# Antibody Fv design against an Edwardsiella PapB/FocB family regulator

Target, a PapB/FocB family fimbrial expression transcriptional regulator from Edwardsiella: MNENRLSDRKHIDRFLYPGKVPIEHFEMLVELSGIRSKRVIMALERYLVGGEKRKTLCETNAVSLSYFSVKLKQLHNCSVLVMKLCPYYDFSLAKNKNDK

Starting Fv, numbered sequentially along each chain: VH: QVQLVQSGAEVKKPGSSVKVSCKASGGTFLNYIFSWVRQAPGQGLEWMGRIMPILGTANYAQKFQGRVTITADESTSTAYMELSSLRSEDTAVYYCASVPVIRPKGNRADDIWGQGTMVTVSS VL: DIQMTQSPSSLSASVGDRVTITCRASQGVRRGLAWYQQKPGKAPKLLIYDASSLQTGVPSRFSGSGSGTDFTFTISSLQPEDIATYYCQQVLYAVRTFGGGTKVEIK

Here is the predicted structure of the unmutated complex.
């Protein structure tokens, strides 16, 4: 068993899991990441939003598994950075004022 | 909650273009996604495309790729749909609709709709 | 684009009847499906999102179920005001698609 798998399980609620990412969340992450290839973006969408298998996605979109993995890691890193930025923002006060 | 008011009915000749506006009020414009849906007389709903103004990105149904352009102007809180190379089969009511970018739970759908804009294409 | 096949295209039923409409996606869309009601001359009204979640203010006689490719919309006891055309819509991906619609009439 790889130690990285045990560490990854500790972060399950903070990671991008296949089929668990809403489309708008995905689209904002893609914008932040700077990923531009339409083929890899479509493959990533079907994976993260749709929950389809990586092998099928890469064959259908003509994207290598290694390139897909690099770009998936890039999106993950963006997501982690967004989570680390959250304490610098106070969403509760803004929401309460808007709820009047 | 946002309200959507569309521009008035238009009569167009084949080969021309039409640009329909959808003014949003009662909310923060950048917090919404705007979709365009049309309905020819006696026919079903046909999804055309959407825009996420905060990103400036649009997505189109394959049928309309190359003929439709969806844009947004934050300064006027207005979304636009422009359809070019009009033909008689483009005669329809054109709706704008919206959904928040941020949703707390589940796959959400357009819950706020404009009143519709009739576009008639005739020679 | 994902194709949505809705059936039947029309139906007639009596007040109080259970009405069932189906929608099939050309590929899996998980729970990314919505149902709309449209009355003549009006914009569509959202009834159900996320396959089975009732939109605020929608009567409980409306329900939805299903996941993946096969979805069902049910009116448990048809009322006179439910005369309308009903549409499913795939809402999982950025490019959305509607079903062909089902016109519901009272006998």
């Amino acid at each position: 068993m790889n130690e990285n798998r045990l560490s990854d399980r500790k972060h399950i609620d903070r990671f991008l899991y296949p089929g668990k990412v809403p489309i708008e969340h995905f689209e904002m992450l893609v914008e932040l990441s700077g990923i531009r290839s339409k083929r890899v973006i479509m493959a990533l969408e079907r994976y993260l939003v749709g929950g389809e298998k990586r092998k099928t996605l890469c064959e259908t979109n003509a994207v290598s598994l290694s390139y897909f993995s690099v770009k998936l890691k890039q999106l993950h890193n963006c997501s982690v950075l967004v989570m680390k930025l959250c304490p610098y923002y106070d969403f509760s006060l803004a929401k309460n004022k808007n709820d009047k | 909650q946002v309200q959507l008011v569309q521009s008035g009915a238009e009569v167009k000749k084949p080969g021309s273009s039409v640009k329909v506006s959808c003014k949003a009020s009662g909310g923060t414009f950048l917090n919404y996604i705007f979709s365009w849906v049309r309905q020819a007389p006696g026919q079903g709903l046909e999804w055309m495309g959407r825009i996420m103004p905060i990103l400036g990105t649009a997505n189109y149904a394959q049928k309309f790729q190359g003929r439709v352009t969806i844009t947004a102007d934050e300064s006027t809180s207005t979304a636009y749909m422009e359809l070019s190379s009009l033909r008689s089969e483009d005669t329809a009511v054109y709706y704008c609709a919206s959904v928040p970018v941020i949703r707390p739970k589940g796959n959400r759908a357009d819950d706020i709709w404009g009143q519709g804009t009739m576009v008639t294409v005739s020679s | 684009d994902i194709q949505m096949t809705q059936s039947p295209s029309s139906l007639s039923a009596s007040v109080g009847d259970r009405v069932t409409i189906t929608c099939r996606a050309s590929q899996g869309v998980r729970r990314g499906l919505a149902w709309y009601q449209q009355k003549p001359g009006k914009a569509p009204k959202l009834l159900i999102y996320d396959a089975s979640s009732l939109q605020t203010g929608v009567p409980s006689r409306f329900s939805g179920s299903g996941s993946g490719t096969d979805f069902t919309f049910t009116i448990s006891s048809l009322q006179p005001e439910d005369i309308a055309t009903y549409y499913c819509q795939q809402v999982l991906y950025a490019v959305r698609t509607f079903g062909g619609g089902t016109k519901v009439e009272i006998k």

All structures and binding effects here are computed predictions that would need confirming by experiment.

## Round 1: heavy-chain R50D and R103K, light-chain A94G

This combination scored far below the starting design, the first incumbent, and gave no reliable pose. Heavy-chain R50 in CDR-H2 had formed salt bridges with target E24 and E27, heavy-chain R103 in CDR-H3 had paired with E24, and light-chain A94 in CDR-L3 had rested on target I23. An aspartate facing helical glutamates probably introduced repulsion, though the mutations were not tested separately.

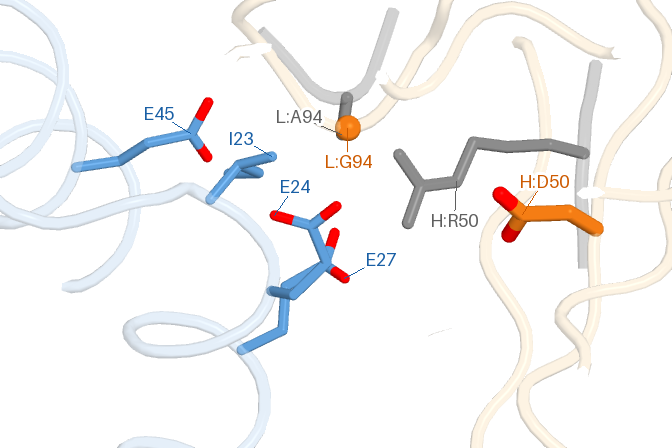
Light-chain A94G and heavy-chain R50D near target I23, E24, E27 and E45, with old side chains gray, new ones orange and target residues blue. Only one of the repeated predictions is pictured each time, with dashes for its possible hydrogen bonds; only those that persist from model to model count as bonds in the text.

## Round 2: heavy-chain I33H and L55N, light-chain Y93T and R96H

The variant fell far below the incumbent and could not be placed confidently. Heavy-chain I33 in CDR-H1 had leaned on target E24, and heavy-chain L55 in CDR-H2 on E27, M28 and E31. In CDR-L3, light-chain Y93 had covered target E45, R46, V49 and G50, while light-chain R96 paired with E24. The replacements plausibly sacrificed both nonpolar packing and charge pairing.

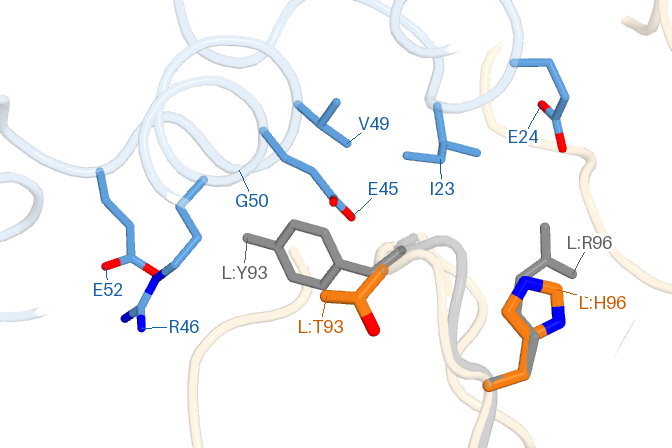
Light-chain Y93T and R96H overlaid on the earlier pose, near target E24, E45, R46 and V49.

## Round 3: light-chain L92M

Methionine at this CDR-L3 position scored below the incumbent. It touched target V49 just as leucine had, and light-chain R30 no longer sat near the like-charged target K20. Neither observation explained the drop, although a more flexible side chain may cost more to hold in place.

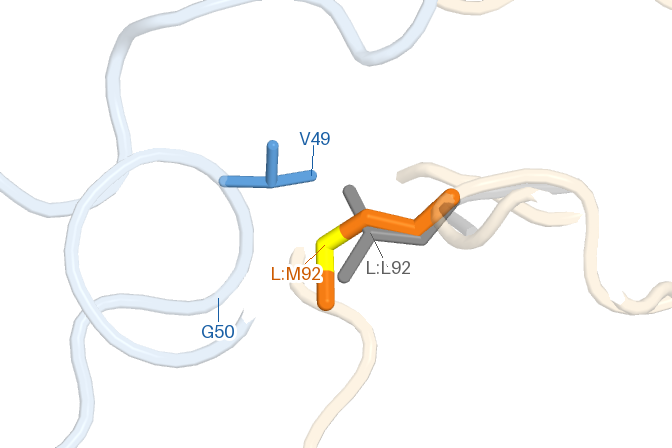
Light-chain L92M beside target V49 and G50.

## Round 4: heavy-chain L55Y

The tyrosine variant came in below the incumbent. It kept leucine's contacts with target M28 and E31 but lost E27, suggesting that the larger, flat ring fitted this stretch of helix less well.

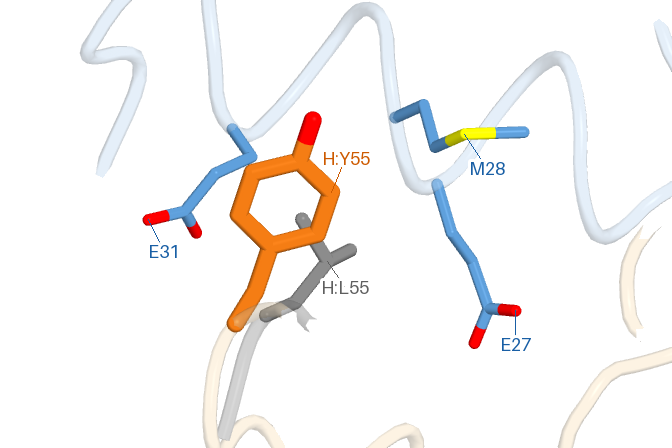
Heavy-chain L55Y beside target E27, M28 and E31.

## Round 5: heavy-chain R50Y and R103L, light-chain Y93W and R96E

Together these scored far below the incumbent, leaving the binding geometry uncertain. All the arginines that had paired with target E24 were gone, one replaced by a potentially repulsive glutamate. Tryptophan also added bulk where tyrosine had lain against target E45 and V49. Lost charge complementarity was a likely but unisolated cause.

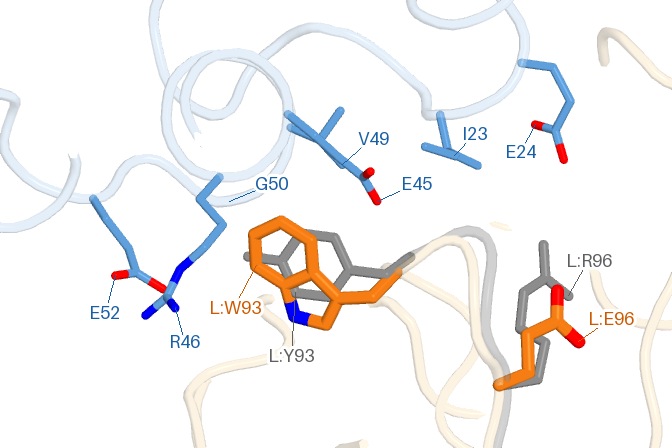
Light-chain Y93W and R96E overlaid on the earlier pose, near target E24, E45, R46 and V49.

## Round 6: heavy-chain L55M and R103G, light-chain A94P

The score landed far below the incumbent's, with no dependable pose. Glycine removed the side chain that had packed and paired with target E24, and methionine replaced the branched leucine over target M28. Proline may also have distorted CDR-L3 where alanine had met target I23.

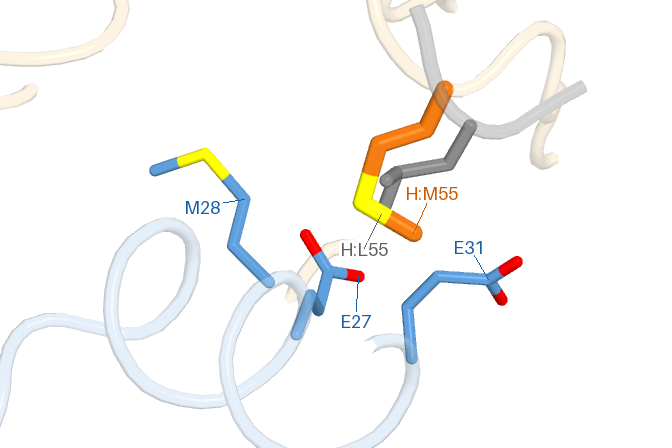
Heavy-chain L55M near target E27, M28 and E31.

## Round 7: heavy-chain M52L

This CDR-H2 mutation scored above the incumbent and was carried forward. Methionine had touched target E24 and E27, whereas leucine touched only E27, and light-chain A94 lost its contact with target I23. These losses did not account for the gain; perhaps the less flexible leucine sat more comfortably against the helix.

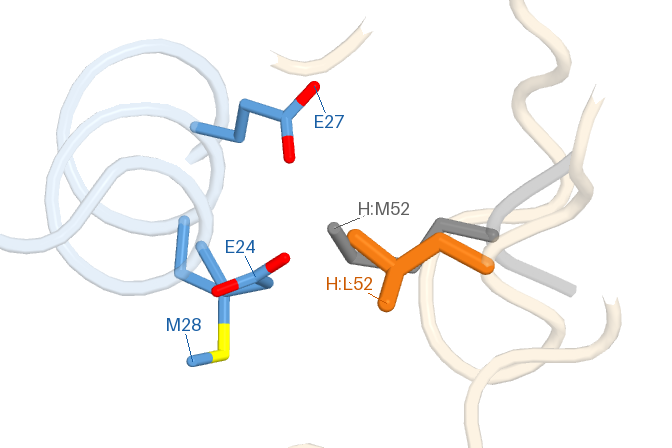
Heavy-chain M52L beside target E24, E27 and M28.

## Round 8: heavy-chain V99K, light-chain R30N and V95I

Scoring above the incumbent, this variant took its place with all three mutations. Heavy-chain V99 in CDR-H3 had made no lasting target contact, but lysine formed a salt bridge with target E24. Heavy-chain R50 and R103 gave up their own bridges to that glutamate.

In CDR-L1, light-chain R30 had packed on target G19 and G50 and hydrogen-bonded to the G19 backbone, while lying near the positive K20. Asparagine only grazed target G19, V49 and G50. Light-chain position 95 had no persistent contact before or after. The new ion pair or relief of repulsion could have helped, but neither was isolated.

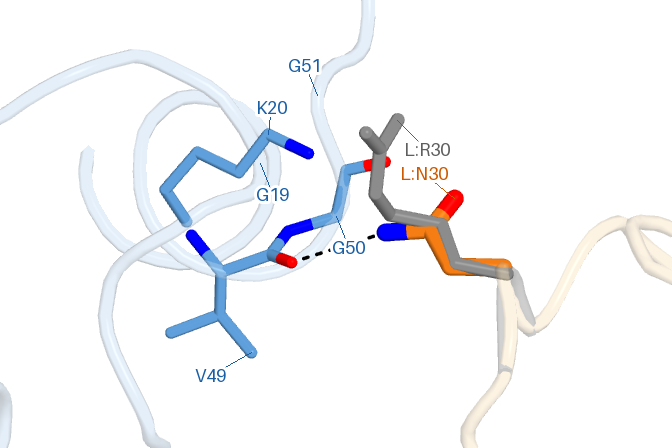
Light-chain R30N near target G19, K20, V49 and G50.

## Round 9: heavy-chain L55Y

On the updated background, tyrosine scored far below the incumbent. It again kept target M28 and E31 while losing E27, and this time heavy-chain L52 lost E27 too. The ring may have disturbed the fit of its neighbor as well.

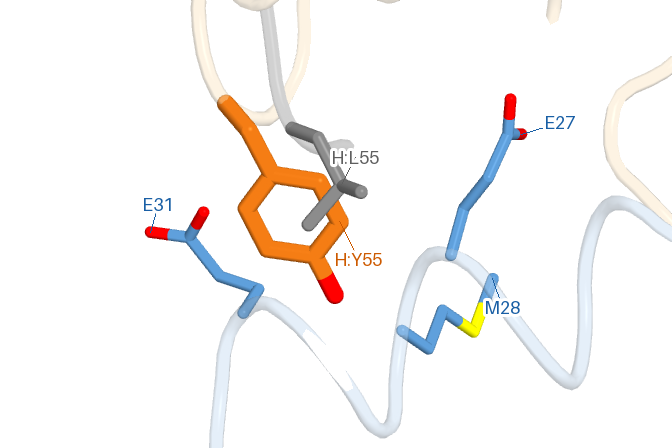
Heavy-chain L55Y beside target E27, M28 and E31.

## Round 10: heavy-chain L52D and L55H, light-chain L92N

These mutations put the design far below the incumbent, without a trustworthy pose. The heavy-chain leucines had both packed on target E27, and the light-chain leucine on target V49. Polar replacements probably suited those contacts poorly, especially an aspartate beside a glutamate.

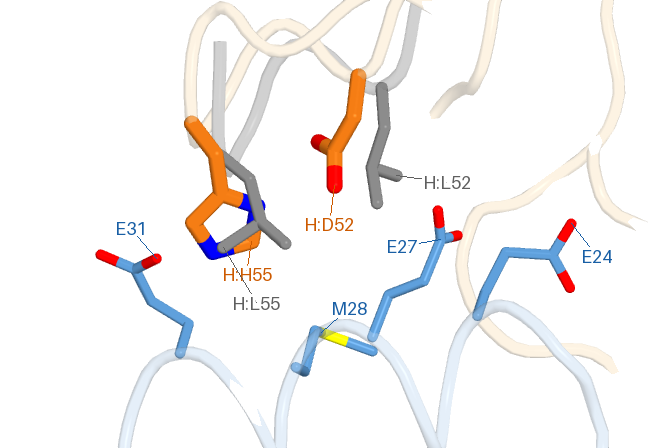
Heavy-chain L55H and L52D overlaid on the earlier pose, near target E24, E27, M28 and E31.

## Round 11: heavy-chain A109G

The result was about level with the incumbent, which was retained. Neither alanine nor glycine at this CDR-H3 position engaged the target consistently, so the methyl group appeared dispensable.

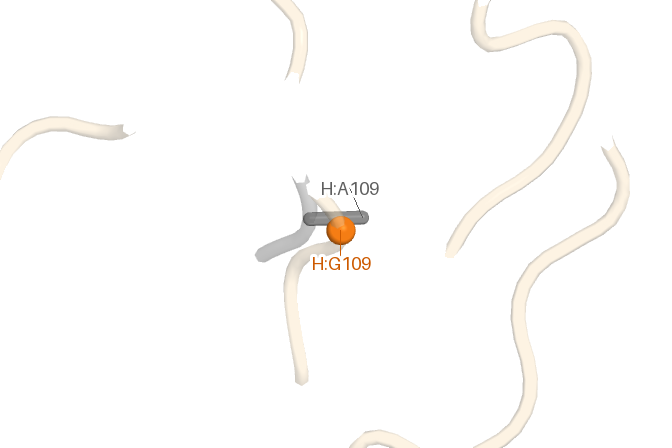
Heavy-chain A109G, with no target residue close enough to draw.

## Round 12: heavy-chain I33L and L52Y, light-chain N30Y and L92P

This set scored far below the incumbent, and no convincing pose emerged. Heavy-chain I33 and L52 had packed on target E24 and E27 respectively, light-chain N30 had brushed the target's G19 loop, and light-chain L92 had met target V49. The tyrosines may have crowded the interface, or proline may have reshaped CDR-L3.

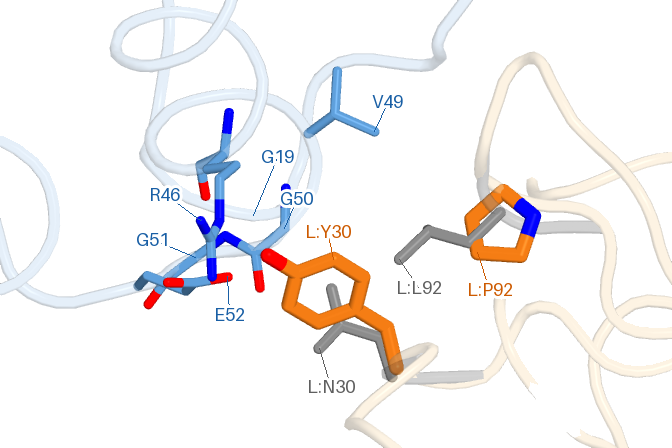
Light-chain N30Y and L92P overlaid on the earlier pose, near target G19, R46, V49 and G50.

## Round 13: heavy-chain K105P

Proline scored roughly even with the incumbent and was not kept. Like the lysine, it made no sustained target contact, suggesting that this part of CDR-H3 tolerated both lost charge and a stiffer backbone.

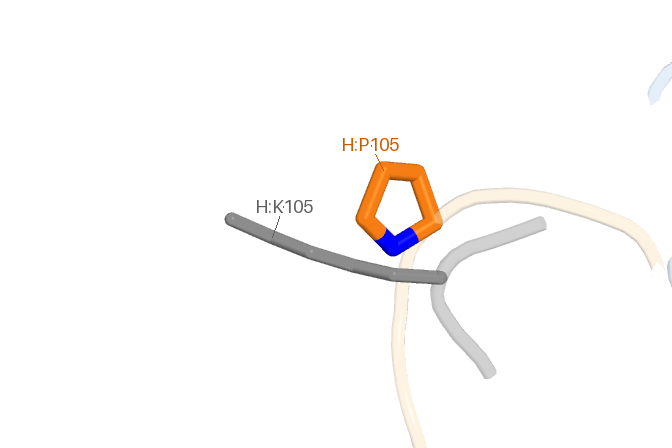
Heavy-chain K105P, with no target residue near enough to show.

## Round 14: heavy-chain I33L, R50L and P104Y, light-chain R96S

The design dropped far below the incumbent and lacked a credible pose. It removed the arginines that had paired with target E27 (heavy-chain R50) and E24 (light-chain R96), and reshaped the heavy-chain isoleucine lying on E24. Tyrosine also replaced a CDR-H3 proline that had skimmed target P22. Charge loss was again a plausible contributor.

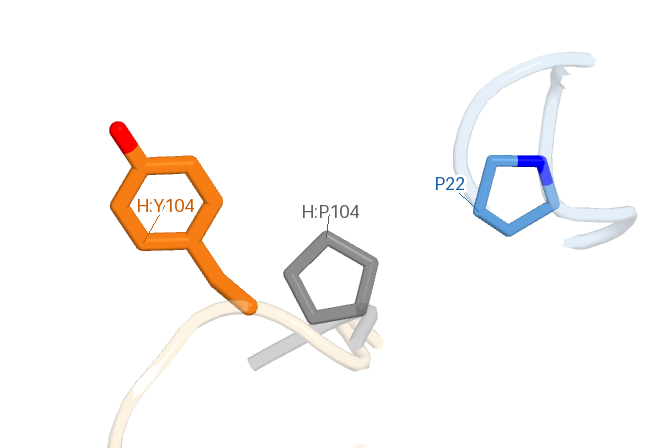
Heavy-chain P104Y overlaid on the earlier pose, near target P22.

## Round 15: heavy-chain I33V, I54V, P104T and A109G

The combination scored above the incumbent and replaced it. Heavy-chain V33 preserved the packing on target E24, and heavy-chain V54 in CDR-H2 settled against target M28, which isoleucine had scarcely reached. Heavy-chain T104 lost proline's faint contact with target P22, and G109 stayed clear of the target. Elsewhere, heavy-chain L52 gained contact with target E24, while light-chain R96 lost its salt bridge there.

The smaller valines may have let the heavy chain sit closer. A109G alone had made little difference, but the other mutations could not be credited individually.

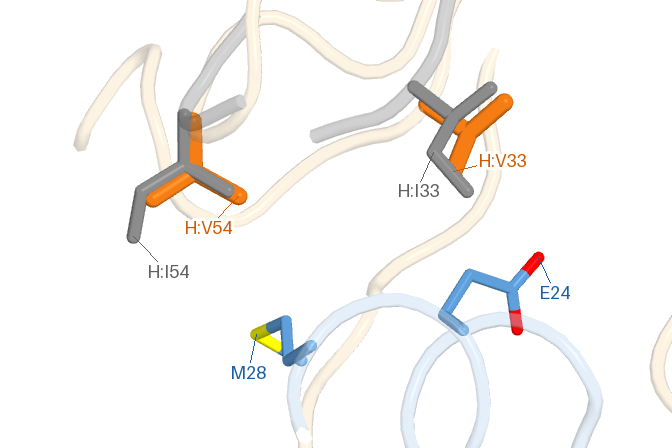
Heavy-chain I33V and I54V beside target E24 and M28.

## The resulting design

The round 15 design was the best overall, scoring far above the start with a confidently predicted interface. It carried heavy-chain I33V, M52L, I54V, V99K, P104T and A109G, plus light-chain R30N and V95I.

Final Fv: VH: QVQLVQSGAEVKKPGSSVKVSCKASGGTFLNYVFSWVRQAPGQGLEWMGRILPVLGTANYAQKFQGRVTITADESTSTAYMELSSLRSEDTAVYYCASKPVIRTKGNRGDDIWGQGTMVTVSS VL: DIQMTQSPSSLSASVGDRVTITCRASQGVNRGLAWYQQKPGKAPKLLIYDASSLQTGVPSRFSGSGSGTDFTFTISSLQPEDIATYYCQQVLYAIRTFGGGTKVEIK

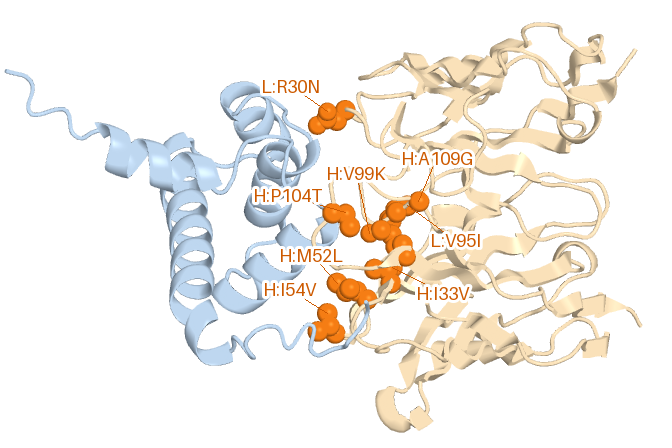
The final complex, with the target pale blue, the binder pale orange and side chains that differ from the start as orange spheres.

## What the predictions favored

The models favored positive charges facing the target's acidic helix, with heavy-chain K99 paired with E24 and heavy-chain R50 with E27. Around them sat compact, branched aliphatic residues: heavy-chain V33 and V101 on target E24, L52 on E24 and E27, V54 on M28, and L55 across E27, M28 and E31.

On the light chain, the preferred design placed L92 on target V49, the aromatic Y93 on target E45 and V49, and a neutral N30 hydrogen-bonded to the target's G19 backbone.

Single mutations argued against tyrosine at heavy-chain 55 and against methionine in place of leucine at heavy-chain 52 or light-chain 92. Less certainly, since they appeared only in combinations, the predictions disfavored acidic residues facing target E24 or E27, removal of several salt bridges at once, and polar or proline replacements at the packing positions.